# Designing a minibinder against a BFD domain protein

The target was a BFD-type (2Fe-2S)-binding domain protein from Gammaproteobacteria, and the sequence used may represent one domain of it. Its binding site lay mainly on helices, with a contribution from a loop.

Target sequence: MCKKPDCVSAMQNLIAEVRKDFPFNVPEANICGISCIGCPKKLLEIVDTELCEWEVKLNDDVVPKLGEISRLGKLCKNVRRGLKRNGLVE

Starting binder, 88 residues: PEELLEKLRNMSVKEIRENPEEVLDIMEQIFFMMEDRLKAEGKMTPKRFRKLLYEINDLMSEFDENYEKMSKKELDKLWDKLYDFMQQ

Backbone model:
Amino acid sequence: MCKKPDCVSAMQNLIAEVRKDFPFNVPEANICGISCIGCPKKLLEIVDTELCEWEVKLNDDVVPKLGEISRLGKLCKNVRRGLKRNGLVE
Amino acid sequence: PEELLEKLRNMSVKEIRENPEEVLDIMEQIFFMMEDRLKAEGKMTPKRFRKLLYEINDLMSEFDENYEKMSKKELDKLWDKLYDFMQQ
């Protein structure tokens, strides 16, 4: 079971890993065109929004529950699958 | 989208265990067909998109985590959940 300090660190590490791995800084024209599968631009925007919301919550001393960490991780994993199909990540 | 769900229902357990990425791709296709439908009906908002995204993501994750050991009965229950998702 995740302890409170461990859950904060786990969420911080997840956010940092996703921000390092995901192409948030790639220009919009390079992410999605007419032939894009699954609209990775919209998915990237949603992931960025989720990360920012958790960063604000963590700064406000909100402790994430284990399930919240897991759900965000699964969302990021599934979005990453779509990014890989479009050649945007390795 | 009902044709894609029917394809999933007709896949054998062996086909599914050998081709999990095809199953995930089909579920993703169903999501984007729903998005297109809801946009055409004027029913898609950013909040609704996010809600539906998390719901399909939960179903995809349930499959991805369990498919190697899911029985046909368990798979059919998952497809029933996907059908209910599609009715939104």
């Amino acid at each position: 079971m995740c302890k409170k300090p461990d859950c904060v660190s786990a969420m911080q590490n997840l956010i940092a890993e996703v921000r390092k791995d995901f192409p948030f800084n790639v220009p919009e024209a390079n992410i999605c065109g007419i032939s894009c599968i699954g609209c990775p631009k919209k998915l990237l925007e949603i992931v960025d929004t989720e990360l920012c919301e958790w960063e604000v919550k963590l700064n406000d001393d909100v402790v994430p529950k284990l399930g919240e960490i897991s759900r965000l991780g699964k969302l990021c994993k599934n979005v990453r699958r779509g990014l890989k199909r479009n050649g945007l990540v390795e | 989208p009902e044709e894609l769900l029917e394809k999933l229902r007709n896949m054998s357990v062996k086909e599914i265990r050998e081709n999990p990425e095809e199953v995930l791709d089909i579920m993703e296709q169903i999501f984007f067909m729903m998005e297109d439908r809801l946009k055409a009906e004027g029913k898609m908002t950013p909040k609704r998109f996010r809600k539906l995204l998390y719901e399909i993501n939960d179903l995809m994750s349930e499959f991805d985590e369990n498919y190697e050991k899911m029985s046909k009965k368990e798979l059919d229950k998952l497809w029933d959940k996907l059908y209910d998702f599609m009715q939104q």

The structures and binding outcomes described here were all predictions, unsupported by any affinity measurement.

On the target, hydrophobic L43, I46 and L75 were accompanied by polar N78, acidic E50 and E53, and basic K42, R71, K74, K77, R81 and R85. The binder faced them with helices 3 and 4. Each variant was made from, and compared with, the parent sequence, meaning the best binder so far. Mutations were carried forward only when the variant ranked higher.

## Helix 4 and the target's acidic patch

R50K changed a helix 4 arginine that formed salt bridges with target E50 and E53. Predicted binding was improved, and the mutation entered the parent sequence. Lysine kept both bridges, while elsewhere binder E21 gained packing against target R81, and binder F32 against target K42. The slimmer cation may have let the helices settle differently, although the contacts gave no clear explanation.

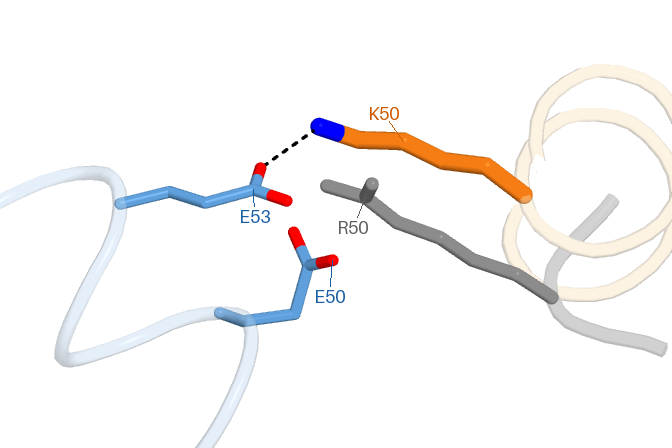
R50K is shown with the old side chain in gray, the new one in orange, and target E50 and E53 in blue. Here and below, any dashes link polar atoms that lie close in one sampled model; the discussion ignores those that don't recur across predictions.

Y54L replaced a helix 4 tyrosine that hydrogen-bonded to target E50 and lay against target E50, R71 and L75. The variant ranked far lower. Leucine retained only the contact with target L75, suggesting that hydrophobicity alone could not replace a broad ring with a polar tip.

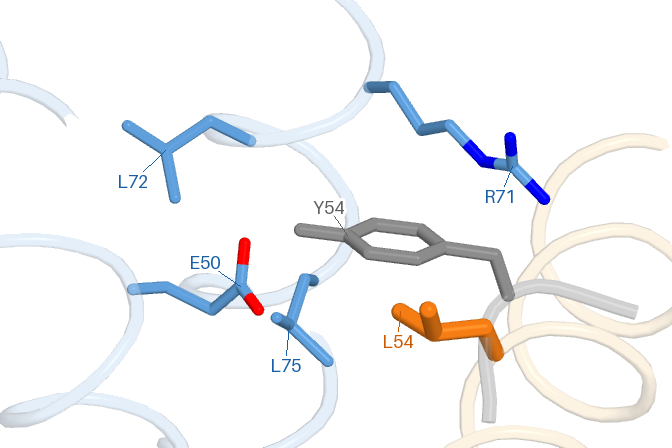
Y54L is shown with target E50, R71, L72 and L75.

## Around the target's N78 and nearby arginines

D25E/N57A altered both helices. On helix 3, D25 had paired with target R81 and R85; on helix 4, N57 had touched target L75 and hydrogen-bonded to target N78. The combination was computed to be unfavorable. Binder E25 held no steady contact, while A57 met target N78 through packing and a backbone hydrogen bond. The lost salt bridges were a plausible cause, but neither mutation was tested alone.

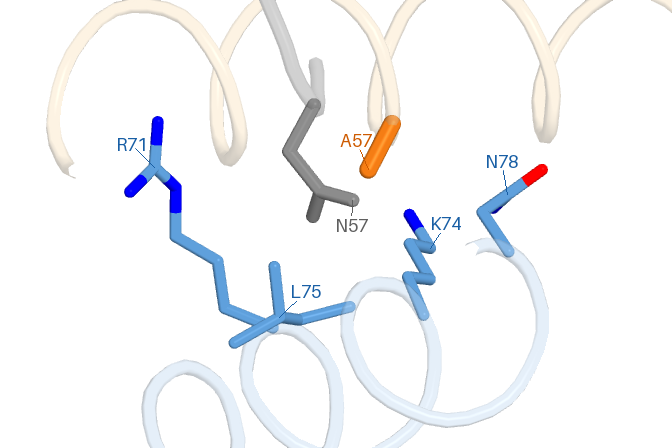
N57A appears beside target R71, K74, L75 and N78.

In E35Y/M60E, the helix 3 glutamate had formed a salt bridge with target K42, and the helix 4 methionine had rested on target N78. Predicted binding was greatly reduced. Binder Y35 touched target C39 instead, and E60 only grazed target N78 and R81. The cost could have come from the lost charge pair, the lost methionine packing, or both.

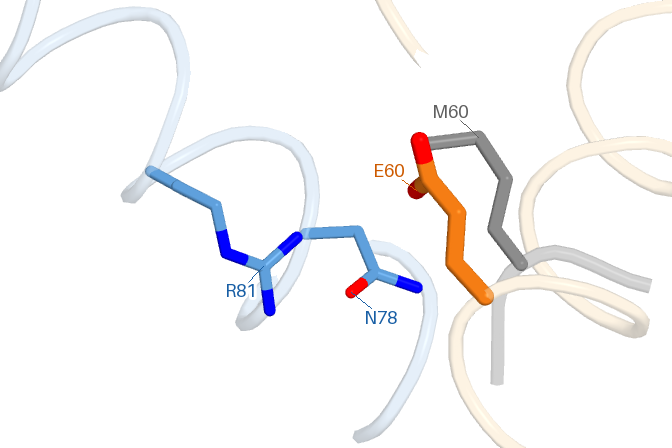
M60E is drawn with target N78 and R81.

D58L replaced a helix 4 aspartate that made only marginal contact with target R71 in the parent sequence. The calculation disfavored it. Leucine found no lasting partner on the target. Even a loosely placed carboxylate may have supplied useful attraction, since electrostatic forces extend beyond direct contact.

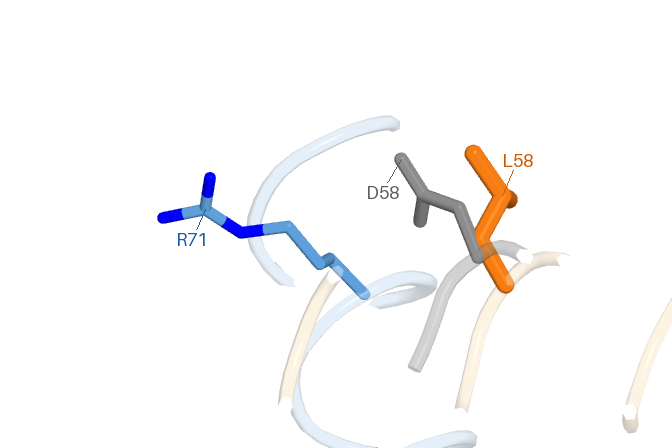
D58L is shown near target R71.

M60Q/S61Q changed adjacent helix 4 residues: M60 had packed against target N78, and S61 had hydrogen-bonded to it while touching target K74. This pair ranked much lower. Binder Q60 scarcely reached target N78, and Q61 hydrogen-bonded to target K74 instead. Weaker engagement of the asparagine probably mattered, though the two effects could not be separated.

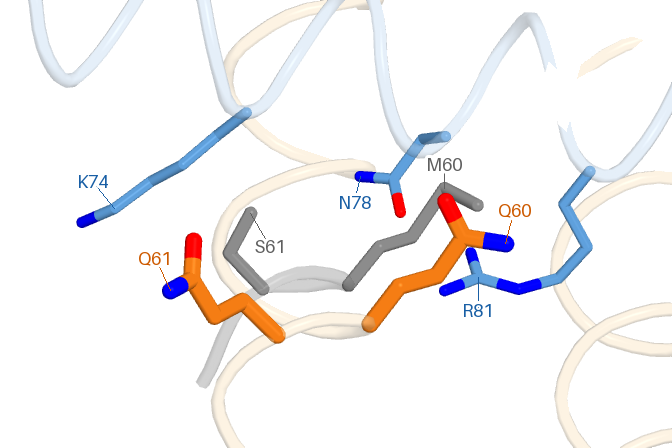
M60Q/S61Q is shown with target K74, N78 and R81.

L24E put an acid on helix 3 where leucine had lain against target R81. It was computed to be strongly unfavorable. The glutamate kept the packing and formed a salt bridge to that arginine, but binder E21 lost its own bridge and packing there. The mutation apparently traded one charge pair for another while crowding an already acidic stretch of the binder.

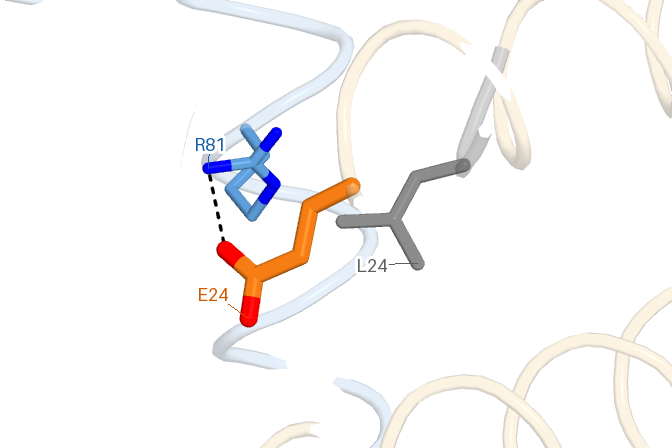
L24E appears with target R81.

## The binder's aromatic contacts and their polar neighbors

Y54F/D58N removed the hydroxyl that bonded to target E50 and neutralized the aspartate near target R71. Predicted binding was sharply reduced. Binder F54 still packed against target E50, R71 and L75 but made no hydrogen bond, and N58 had no stable contact. Ring packing thus seemed insufficient, although the penalty could not be divided between the missing hydroxyl and the missing charge.

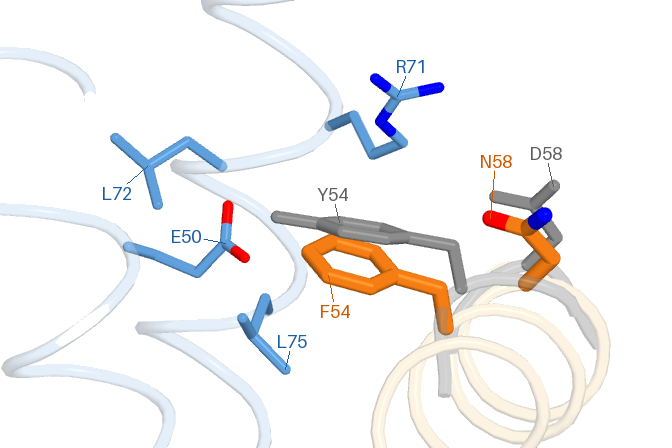
Y54F/D58N is drawn with target E50, R71, L72 and L75.

F32P exchanged a helix 3 phenylalanine that touched target K42 and L43. The variant ranked lower. Proline contacted target I37 instead. Loss of the large nonpolar surface was a likely reason, and proline, which lacks a backbone amide hydrogen, may also have strained the helix.

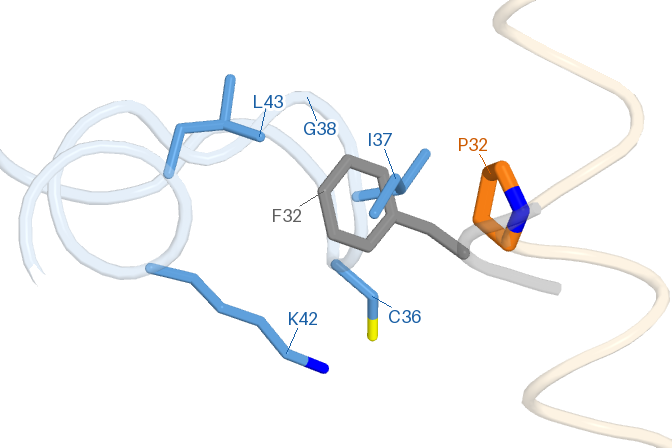
F32P is shown with target C36, I37, G38, K42 and L43.

S61D introduced a charge at the serine that touched target K74 and hydrogen-bonded to target N78. The calculation strongly disfavored the change. Aspartate preserved both interactions, so these contacts did not explain the result. A larger group that is harder to strip of water may have fitted this position poorly.

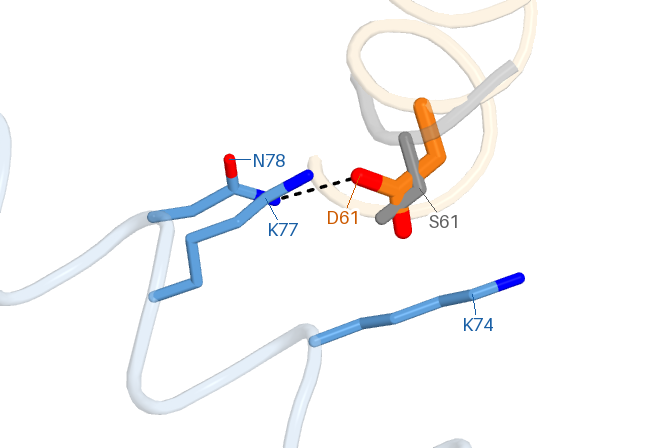
S61D appears beside target K74, K77 and N78.

## Helix 3 and the target's basic side chains

E28Y replaced a helix 3 glutamate that was paired with target R81. Predicted binding was essentially unchanged, and the parent sequence kept its glutamate. Tyrosine reached target L43, N78 and V79, so new packing may have roughly compensated for the lost salt bridge.

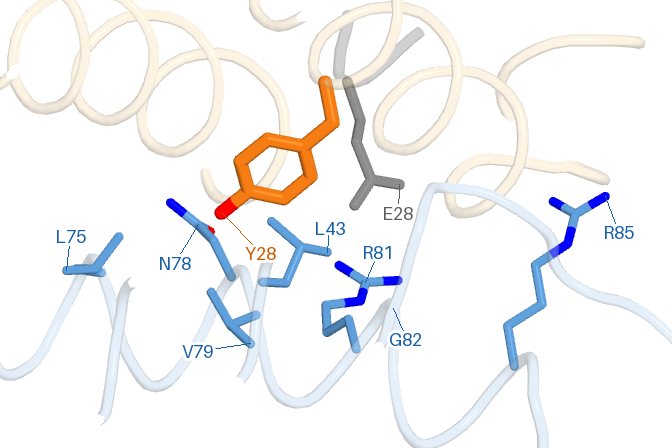
E28Y is shown among target L43, L75, N78, V79, R81, G82 and R85.

E21Y made the same substitution earlier in helix 3, where glutamate both packed against and formed a salt bridge with target R81. It was computed to be unfavorable. This tyrosine merely brushed target R81 and R85, and apparently offered little in return for the charge pair.

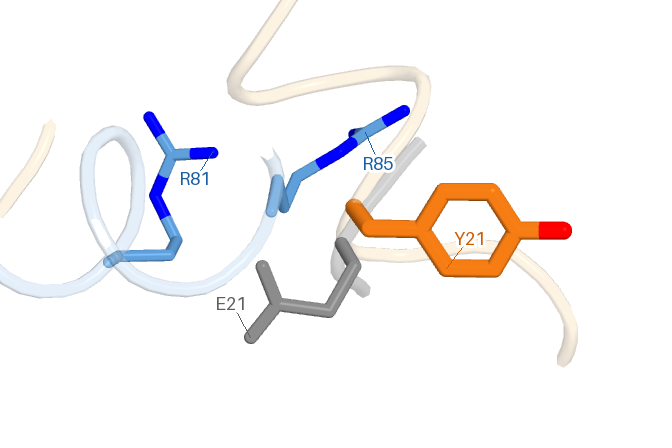
E21Y is drawn with target R81 and R85.

K39E reversed the charge of a helix 3 lysine lying close to the similarly positive target K42. The variant ranked lower. Glutamate made only a glancing contact with that residue, and packing was lost between binder E21 and target R81 and between binder F32 and target K42. In this parent sequence, such shifts may have outweighed any relief from repulsion.

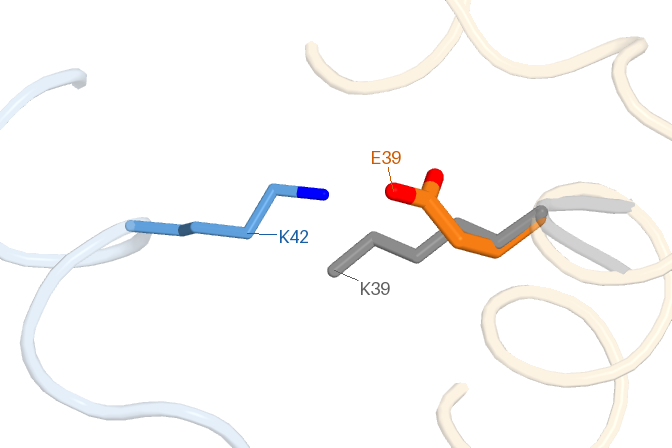
K39E is shown near target K42, with the old binder laid onto the new pose.

F32D/E65D changed the ring resting on target K42 and L43, along with a helix 4 glutamate bridged to target K74. Predicted binding was reduced. Binder D65 maintained the bridge, whereas D32 had no persistent contact. Lost aromatic packing was the likelier cause, in keeping with F32P, but a cost from E65D could not be excluded.

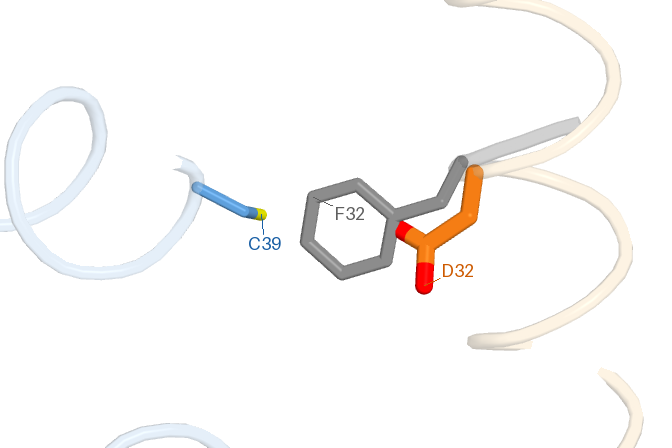
F32D is shown with target C39, with the old binder superimposed on the new pose.

## The center of helix 4 and the contact with target K42

N57S shortened the helix 4 residue that touched target L75 and hydrogen-bonded to target N78. The calculation favored it, and it joined R50K in the parent sequence. Serine kept both interactions and added a backbone hydrogen bond to target N78. A small polar side chain probably allowed a close approach. Alanine had also gained a backbone bond in D25E/N57A, but it lacked a hydroxyl and came with a second mutation.

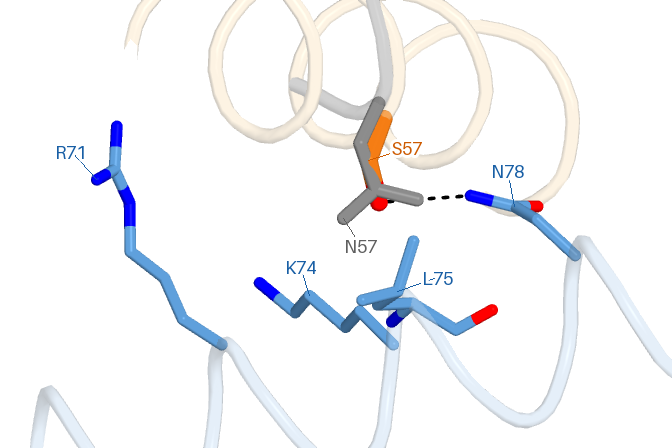
N57S appears with target R71, K74, L75 and N78.

K7R/K39E combined a change on helix 1, where K7 had no steady target contact, with reversal of the charge near target K42. This variant ranked higher, and both mutations were carried forward. Binder R7 remained without a stable partner, but E39 now formed a salt bridge with target K42, and E21 gained a backbone hydrogen bond to target R81. Turning repulsion into attraction plausibly helped. However, K39E alone had been disfavored, so the difference could have depended on K7R, on the newly present S57, or on both.

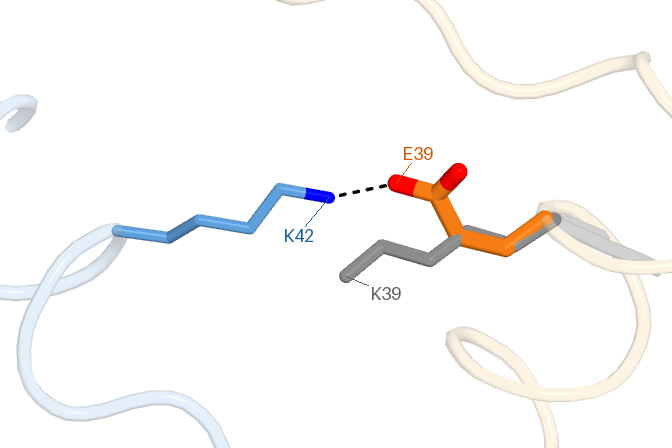
K39E is drawn beside target K42, with the old binder overlaid on the new pose.

Y54R placed a cation where tyrosine had hydrogen-bonded to target E50 and packed against target E50, R71 and L75. It was computed to be highly unfavorable. Arginine formed a salt bridge with target E50, but lost target L75 and sat close to the positive target R71. As with the other substitutions here, the result suggested that this mixed surface suited a neutral ring bearing a hydroxyl.

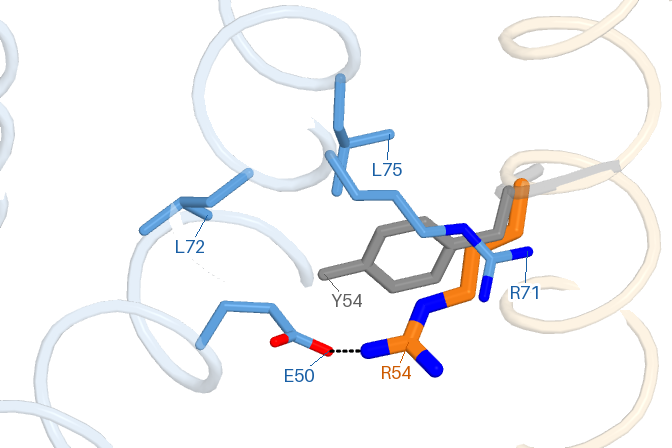
Y54R is shown with target E50, R71, L72 and L75.

S57N restored asparagine where serine had touched target L75 and made both side-chain and backbone hydrogen bonds to target N78. The variant ranked far lower. Asparagine still packed against both residues and bonded to target N78, but the backbone bond disappeared, as did packing between binder S61 and target K74. This supported the inference that the smaller residue let helix 4 sit more snugly.

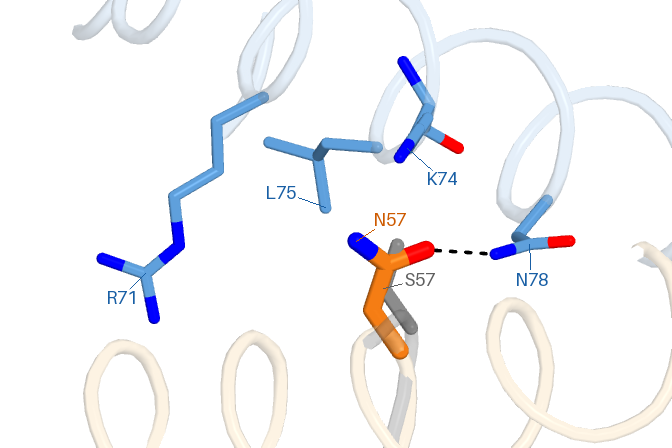
S57N is drawn with target R71, K74, L75 and N78.

S61E lengthened and charged the serine lying against target K74 and hydrogen-bonded to target N78. Predicted binding was greatly reduced. Glutamate packed against target K74 and K77 and formed a salt bridge with the latter, but gave up the hydrogen bond. Together with the aspartate and glutamine variants, this pointed to a preference for a small, neutral side chain.

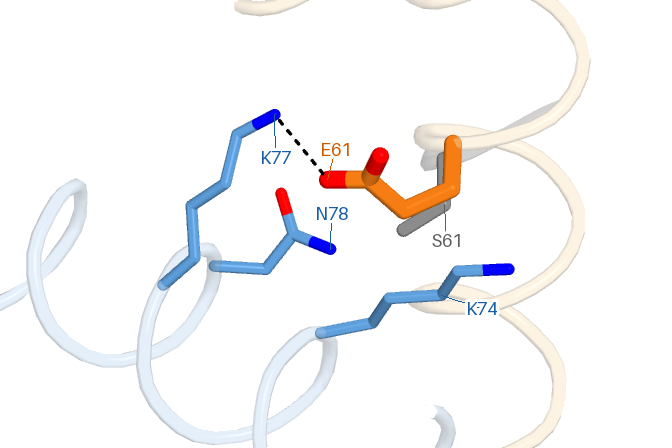
S61E appears beside target K74, K77 and N78.

## The interface as a whole

The best design overall was K7R/K39E/R50K/N57S. It ranked far higher than the starting binder, and its interface was predicted with confidence.

Final binder sequence: PEELLERLRNMSVKEIRENPEEVLDIMEQIFFMMEDRLEAEGKMTPKRFKKLLYEISDLMSEFDENYEKMSKKELDKLWDKLYDFMQQ

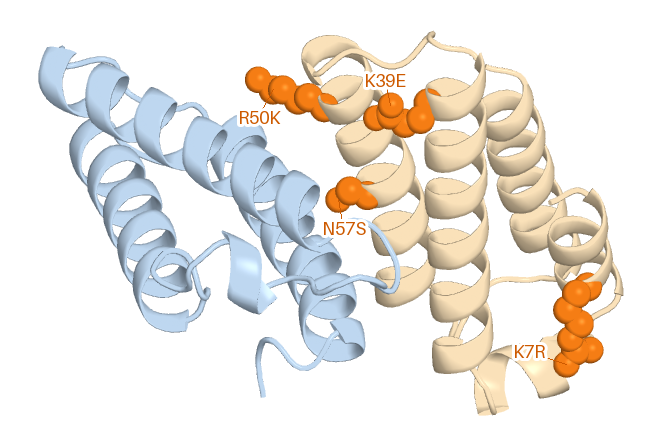
The final complex is shown with the target in pale blue, the binder in pale orange, and side chains that differ from the start as orange spheres.

On binder helix 4, the predictions favored tyrosine at 54, spanning target E50, R71 and L75, and small hydrogen-bonding serines at 57 and 61 beside target N78. They preferred lysine to arginine at binder position 50, facing the acidic patch. Binder F49 and L53 covered the hydrophobic patch and D64 paired with target K77, though none was varied. Binder M60 supplied packing against target N78, while D58 and E65 complemented target R71 and K74.

On binder helix 3, the predictions favored nonpolar packing from L24 and F32, with acids at 21 and 25 facing the target's R81 and R85 region; position 28 tolerated glutamate or tyrosine. Binder E35 and E39 paired with target K42, but E39 was favored only alongside R7 and S57. Evidence for binder positions 25, 35, 60 and 65 came solely from double mutations.

The calculation disfavored replacing binder F32 or Y54, enlarging S57 or S61, and removing the acid at 21 or 58. It also argued against sacrificing a well-fitted neutral residue for a salt bridge: L24E, Y54R and S61E each made one, and each greatly reduced predicted binding.